The target is a putative HD-superfamily hydrolase from Eubacteriales, or possibly one domain of it. The site is a mostly helical surface, where hydrophobic side chains lie among charged ones, many of them acidic.

Target sequence: MGKYSPEEMKKAFIMILAAVERPGITDLLGWLETTDFYTAPASTKYHGAYKGGLLEHSLNVYERLLKLAAGYDLDSIAIVGLLHDLCKAEFYKESTRNQKDEQGKWQQVPCYTFNDQFPAGHGEKSVMLIMRFIRLTDEEIMAINWHMGGFDIRAHGYGLQEAWGKYPLAVMAHIADLEATWLDETGVKK

The starting binder was a nanobody: QVQLQESGGGLVQPGGSLRLSCAASGFLRFTLVQSWVRQAPGEGREWVSRIKTIDDTTYYADSVKGRFTIARDNVKNTLYLLMDSLKSDDTAVYYCARSFSASDYIEALDYWGQGTQVTVSS

Predicted complex (target, then binder):
Amino acid sequence: MGKYSPEEMKKAFIMILAAVERPGITDLLGWLETTDFYTAPASTKYHGAYKGGLLEHSLNVYERLLKLAAGYDLDSIAIVGLLHDLCKAEFYKESTRNQKDEQGKWQQVPCYTFNDQFPAGHGEKSVMLIMRFIRLTDEEIMAINWHMGGFDIRAHGYGLQEAWGKYPLAVMAHIADLEATWLDETGVKK
Amino acid sequence: QVQLQESGGGLVQPGGSLRLSCAASGFLRFTLVQSWVRQAPGEGREWVSRIKTIDDTTYYADSVKGRFTIARDNVKNTLYLLMDSLKSDDTAVYYCARSFSASDYIEALDYWGQGTQVTVSS
Repeated sequence: MGKYSPEEMKKAFIMILAAVERPGITDLLGWLETTDFYTAPASTKYHGAYKGGLLEHSLNVYERLLKLAAGYDLDSIAIVGLLHDLCKAEFYKESTRNQKDEQGKWQQVPCYTFNDQFPAGHGEKSVMLIMRFIRLTDEEIMAINWHMGGFDIRAHGYGLQEAWGKYPLAVMAHIADLEATWLDETGVKK
Repeated sequence: QVQLQESGGGLVQPGGSLRLSCAASGFLRFTLVQSWVRQAPGEGREWVSRIKTIDDTTYYADSVKGRFTIARDNVKNTLYLLMDSLKSDDTAVYYCARSFSASDYIEALDYWGQGTQVTVSS
């Protein structure tokens, strides 16, 4: 087994989604090619704060969700795992900041800042963008909408609690996101 | 560049054993179906065995049940076929093939190796 390249990750992502049997999936894939999805970071400073981090994170969540959601519809797993963070497409931009090196000298270093081109939220934004192209089930909507779990700014209401009580895939999606972030993307291995 | 590569074929006497291996490039780790397909001279392609990666559920053609074993090593991204009690009817080119779809149709296989010859002859 070799290590994945960015090109291999993109190819895997496209092949997995192209296998999804939903009308509109081809149009969604065509639209993704017009965005920065395949090169975007997953965050500004933390996990996946590098070119291609969003793509890598999406694949890691998919792989974790496959294991957690055994017995679920494979198209639902692919949609939820691969597309849950679609809200981060065209959301960041490359910039620089000043930082002292180990010798105390100021250096310009690359970073990411916010440049949200569709400021409709996070999970709910992902649902909106996906539904332009394909229909989603209620459970898929809830899994994507609430994938941030307790970190969601809307978590103060009853919506998260109700969704988790009714839709196991929403719980599994949040768990998969945590596992991808902390078990796959930090270098810590079991 | 070769994305799936078979090895381990050869000439063997009836009753003999062979182990086929299929090494895969990294992105094929995400495939949902991993399989062996064979083609005898003048014949169409035949599923020999397949494994679904989500739960390791296996399928074997009736002609090979009890004699062949499919296994995979996810760390090495390698698929194996252990062939025991080989018969002359097992003579064929053996291909490994993979799909990103969970479909049971041979036509859904997205990626194919070059094939390795297995010949069972006295």

Residues are numbered sequentially along each chain, not by an antibody scheme. Every structure and outcome here came from computing and comparing predictions, and none was measured.

In the starting model, the binder's CDR1 loop did much of the work: Phe27 lay against target Glu8 and Lys11, Arg29 paired with target Glu63, and Phe30 covered a largely hydrophobic patch. Ile54 in CDR2 met target Leu66, while Phe100 in CDR3 met target Met15 and Ile16. Each mutant was built on and compared with the baseline, the best design up to that point.

When it came to G26D/F30E, predicted binding got worse. In CDR1, Gly26 had only grazed the target, but Phe30 had rested against target Tyr4, Ala12, Ile16, Leu59 and Glu63. The mutant could not be placed reliably. A carboxylate probably suits that greasy, acid-edged patch poorly, though either substitution could have been responsible.

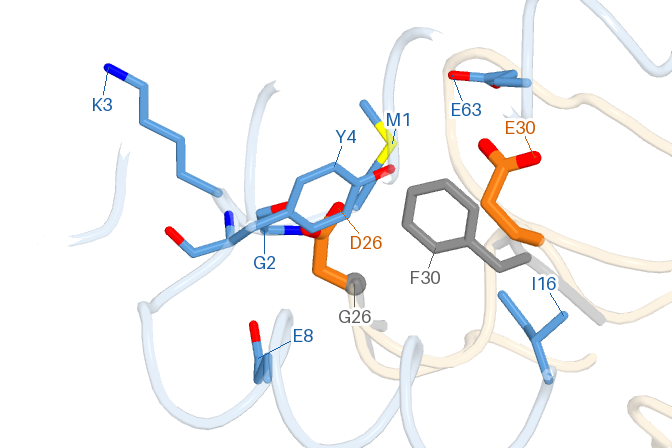
G26D/F30E laid onto the baseline pose near target Tyr4, Glu8, Ile16 and Glu63, with old side chains gray, new ones orange and target residues blue. Throughout, dashed lines are the polar contacts of just the one model drawn; some don't hold up in repeat predictions, and the text doesn't count them.

With I54F applied, predicted binding went up sharply. The binder's isoleucine had touched only target Leu66, whereas phenylalanine reached Leu74 as well. The larger ring seems to bridge the leucines and bury more hydrophobic surface. This mutant became the baseline.

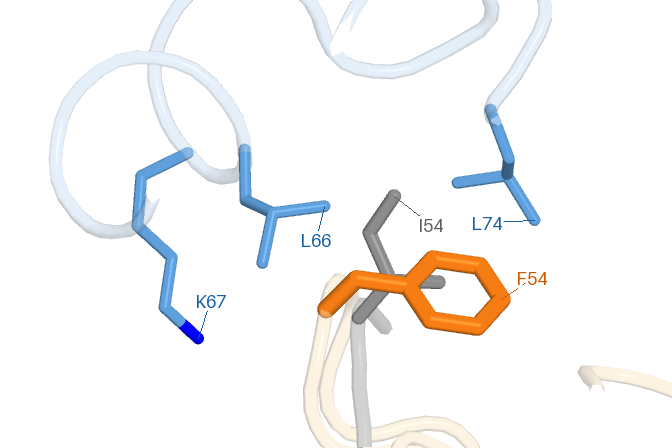
I54F beside target Leu66, Lys67 and Leu74.

For R29T/F30T, modelled affinity fell far below the baseline. Binder Arg29 had made a hydrogen bond to target Tyr4 and a salt bridge to Glu63, next to the hydrophobic contacts of binder Phe30. No convincing arrangement emerged for the mutant. Short, neutral threonines presumably could supply neither the charge nor the reach.

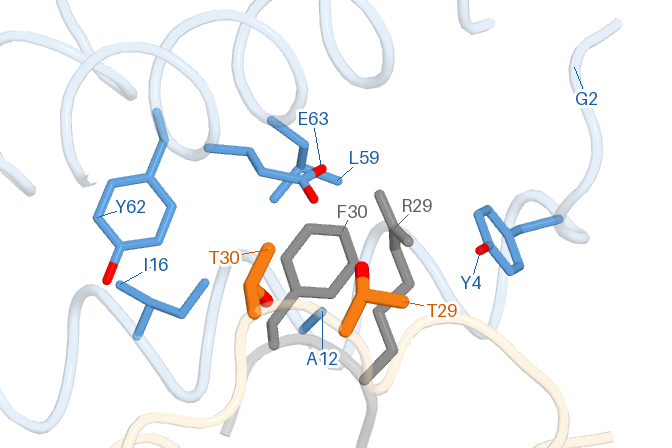
R29T/F30T with target Tyr4, Ala12, Ile16, Leu59 and Glu63.

The predicted affinity of R29K/F30L/F54I trailed that of the baseline. Lys29 kept the binder's positive charge but only brushed target Glu63. Binder Leu30 touched that same glutamate while missing target Ala12, Ile16 and Leu59, and binder Ile54 met target Ala70 in place of the leucines. Conservative-looking substitutions had together thinned the interface.

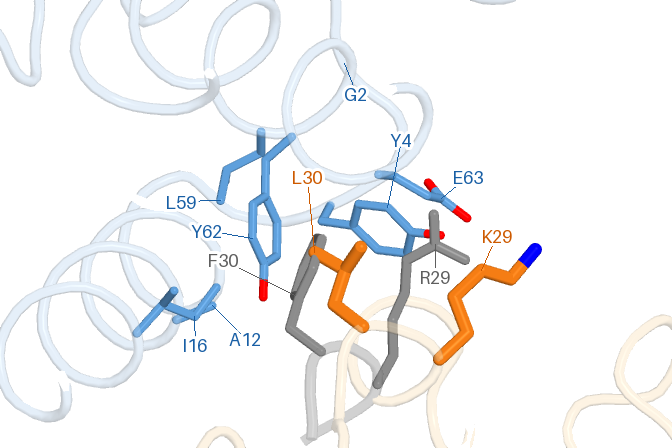
R29K/F30L with target Tyr4, Ala12, Leu59 and Glu63.

With F54V/F100Y made, the binder was expected to bind much worse. Its small Val54 scarcely reached target Leu66. The pose shifted, with binder Tyr100 leaving target Met15 and hydrogen-bonding to Glu8, while binder Phe27 lost packing. Losing the ring at position 54 was a plausible cause, but this pair could not separate the effects.

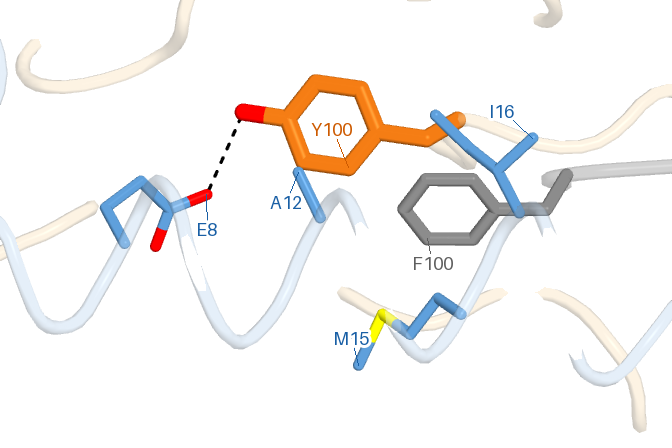
F100Y among target Glu8, Ala12, Met15 and Ile16.

As for K52R/A102S/S103R, predicted binding got better. In CDR3, Ser103 had made no lasting contact, but Arg103 formed salt bridges with target Glu21 and Asp75 and a hydrogen bond to the backbone of Ala19. Binder Arg52 and Ser102 only skimmed target Leu74. The pose also moved, and binder Arg29 switched its hydrogen bond from target Tyr4 to Asn60. A long cation reaching an acidic patch is the likeliest explanation, though it was not tested alone. All three substitutions were carried forward.

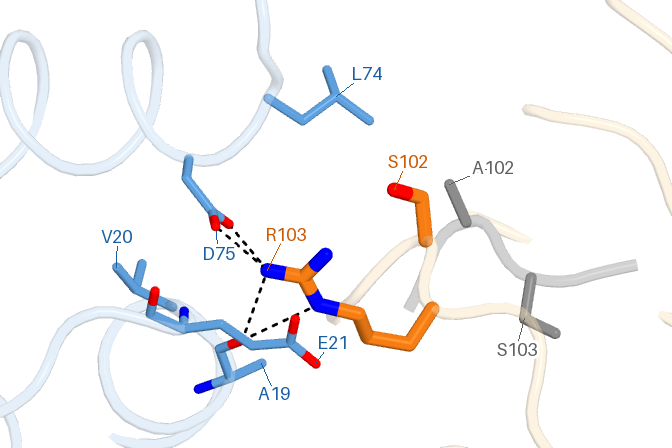
A102S/S103R near target Ala19, Glu21, Leu74 and Asp75.

When S101N/Y111R was applied, computed binding stayed about flat. In CDR3, Asn101 settled against target Ala19, which serine had hardly reached, while Arg111 lost the tyrosine's hydrogen bond to target Lys11. Binder Asp110 picked up a salt bridge to that lysine. Gains and losses may have cancelled, and the baseline was unchanged.

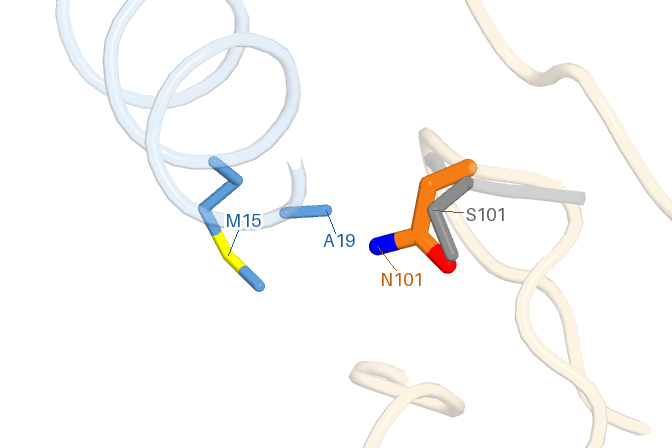
S101N beside target Met15 and Ala19.

For the F54I/R103S mutant, predicted affinity dropped steeply. The binder gave up both the ring spanning target Leu66 and Leu74 and the arginine paired with target Glu21 and Asp75. Its placement became uncertain, as might be expected when a hydrophobic anchor and a charged one are weakened together.

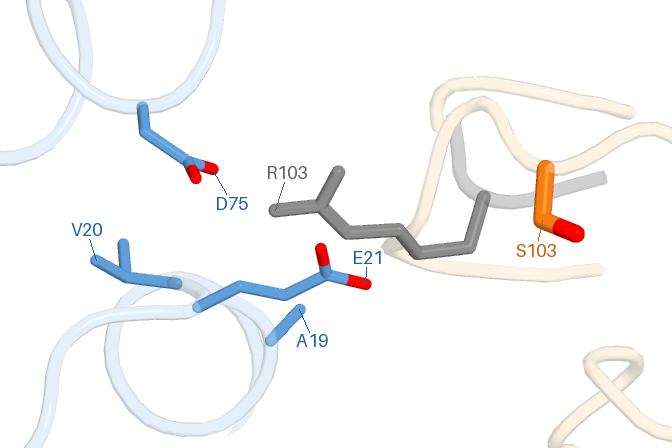
R103S with target Ala19, Val20, Glu21 and Asp75.

The modelled affinity conferred by F100Y/I106L exceeded that of the baseline. Binder Tyr100 lay against target Ala12, Met15 and Ile16 just as phenylalanine had, and CDR3 position 106 made no persistent target contact before or after. The contacts therefore do not explain the gain. Both substitutions joined the baseline, showing that tyrosine was acceptable here despite its earlier result alongside F54V.

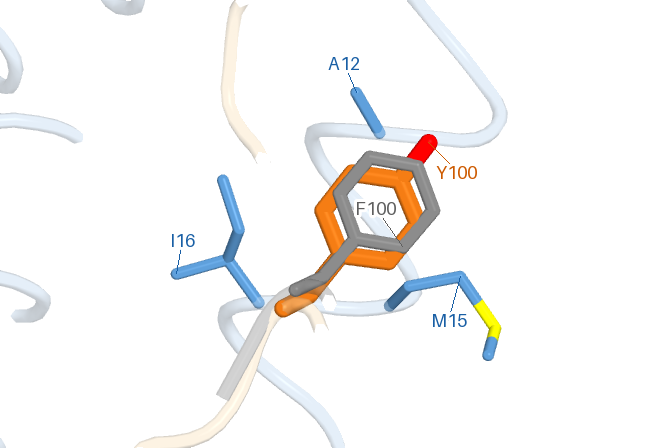
F100Y against target Ala12, Met15 and Ile16.

Once R29Y/F30I was made, the binder was predicted to bind far worse. In a shifted pose, its Tyr29 took over packing against target Ala12 and Leu59, while its Ile30 met only target Glu63. The arginine's salt bridge was gone, and binder Phe27 came away from target Tyr4, Glu8 and Met9. New contacts elsewhere apparently could not make up for the rearranged CDR1.

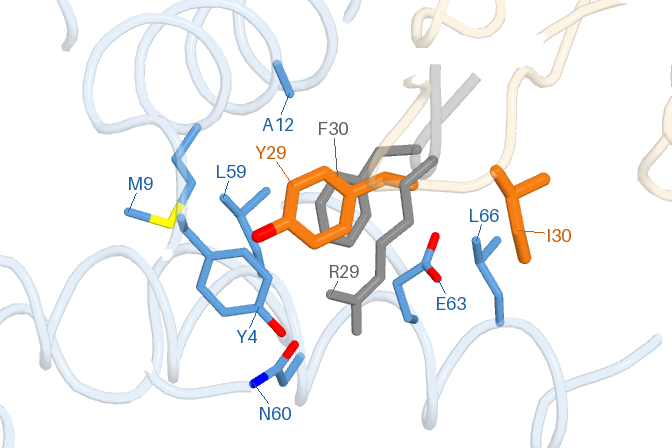
R29Y/F30I among target Tyr4, Met9, Ala12, Leu59, Asn60 and Glu63.

In the case of Y100D, predicted binding got much worse. The binder's ring had covered target Ala12, Met15 and Ile16, and with aspartate no dependable pose was found. This single substitution suggests that a short, charged group is a poor partner for that nonpolar helix face, where it would shed water with little in return.

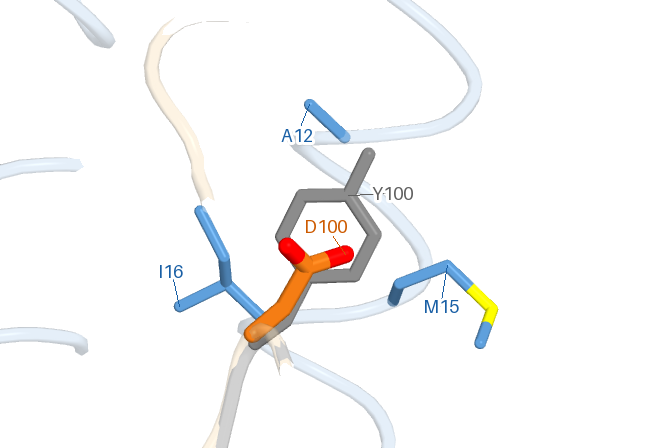
Y100D laid onto the baseline pose beside target Ala12, Met15 and Ile16.

With Y100W applied, expected binding went down. Binder Trp100 kept target Ala12 and Met15 but lost Ile16, and binder Phe27 traded target Met9 for Ala12. An aromatic replacement cost less than aspartate had, but the bulkier indole probably fits less snugly than a single ring.

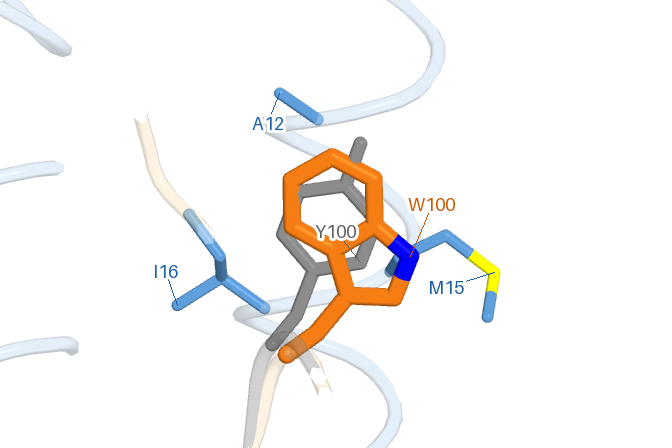
Y100W beside target Ala12, Met15 and Ile16.

For F30L/R52V/Y105R, computed affinity fell a long way. Binder Leu30 still found hydrophobic partners, losing target Ala12 but gaining Ile16 and Tyr62. Binder Val52 gave up only a glancing touch on target Leu74, while Arg105 in CDR3 lost the tyrosine's hydrogen bond to target Glu21 and formed no salt bridge instead. The blame cannot be divided, but adding a positive charge near an acid did not guarantee a pairing.

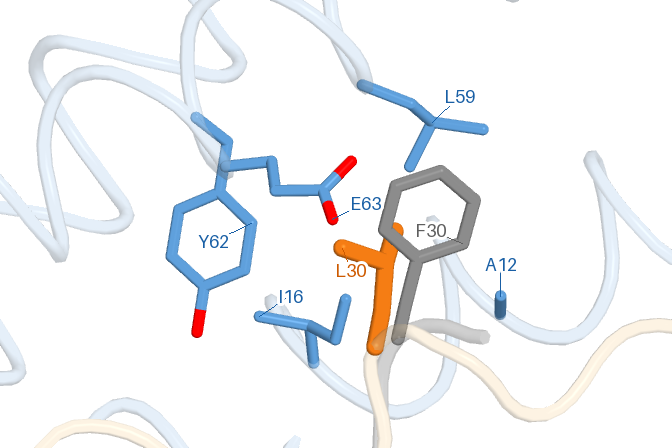
F30L among target Ala12, Ile16, Leu59, Tyr62 and Glu63.

The predicted affinity of F54I alone lagged behind the baseline. Binder Ile54 held on to target Leu66 but no longer reached Leu74. This mirrored the earlier gain from I54F and supported the idea that the ring's reach still mattered after CDR3 had changed.

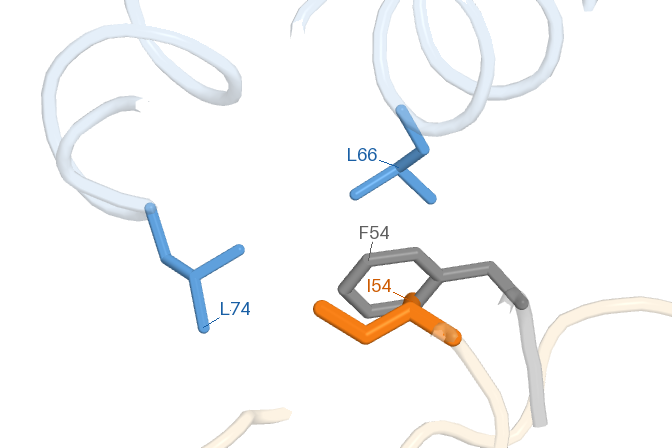
F54I beside target Leu66 and Leu74.

With R29T/R103K made, the binder was expected to bind far less well. Its Thr29 hydrogen-bonded to target Tyr4 and Glu63 but could form no salt bridge. Its Lys103 lay against target Ala19 without pairing with Glu21 or Asp75, and its Phe27 lost packing too. Arginine's broad guanidinium group may span those acids better than lysine's amine, although neither substitution was isolated.

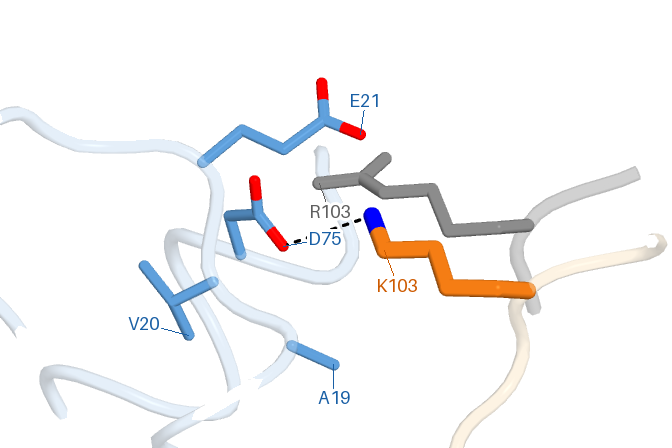
R103K with target Ala19, Val20, Glu21 and Asp75.

The best design overall carried K52R/I54F/F100Y/A102S/S103R/I106L. It was predicted to bind far better than the start, with moderate confidence in the modelled interface.

Final sequence: QVQLQESGGGLVQPGGSLRLSCAASGFLRFTLVQSWVRQAPGEGREWVSRIRTFDDTTYYADSVKGRFTIARDNVKNTLYLLMDSLKSDDTAVYYCARSYSSRDYLEALDYWGQGTQVTVSS

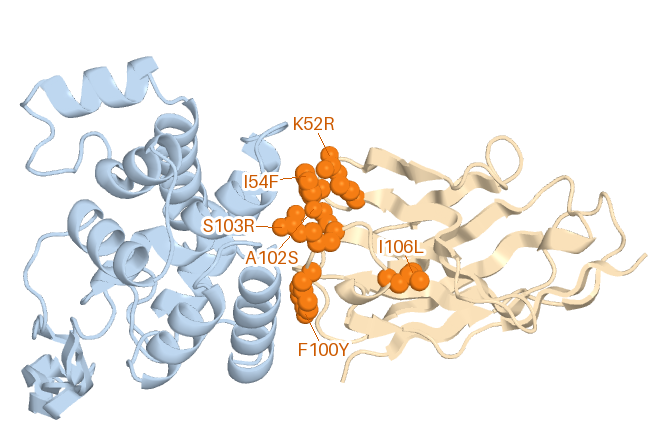
The final complex, with the target pale blue, the binder pale orange and side chains that differ from the start as orange spheres.

Taken together, the predictions favored aromatic side chains on the target's hydrophobic patches and arginines at its acidic edges. The clearest evidence was for binder Phe54 across target Leu66 and Leu74, and for binder Tyr100, in preference to tryptophan or aspartate, on target Ala12, Met15 and Ile16. Combined substitutions also pointed to binder Arg103 at target Glu21 and Asp75, binder Arg29 at target Glu63, and binder Phe30 on target Ala12 and Leu59. The binder's Phe27, Leu32, Tyr105 and Asp110 completed the interface. The predictions argued against shrinking the aromatic anchors, putting acids on the hydrophobic patches, or assuming that lysine can stand in for arginine.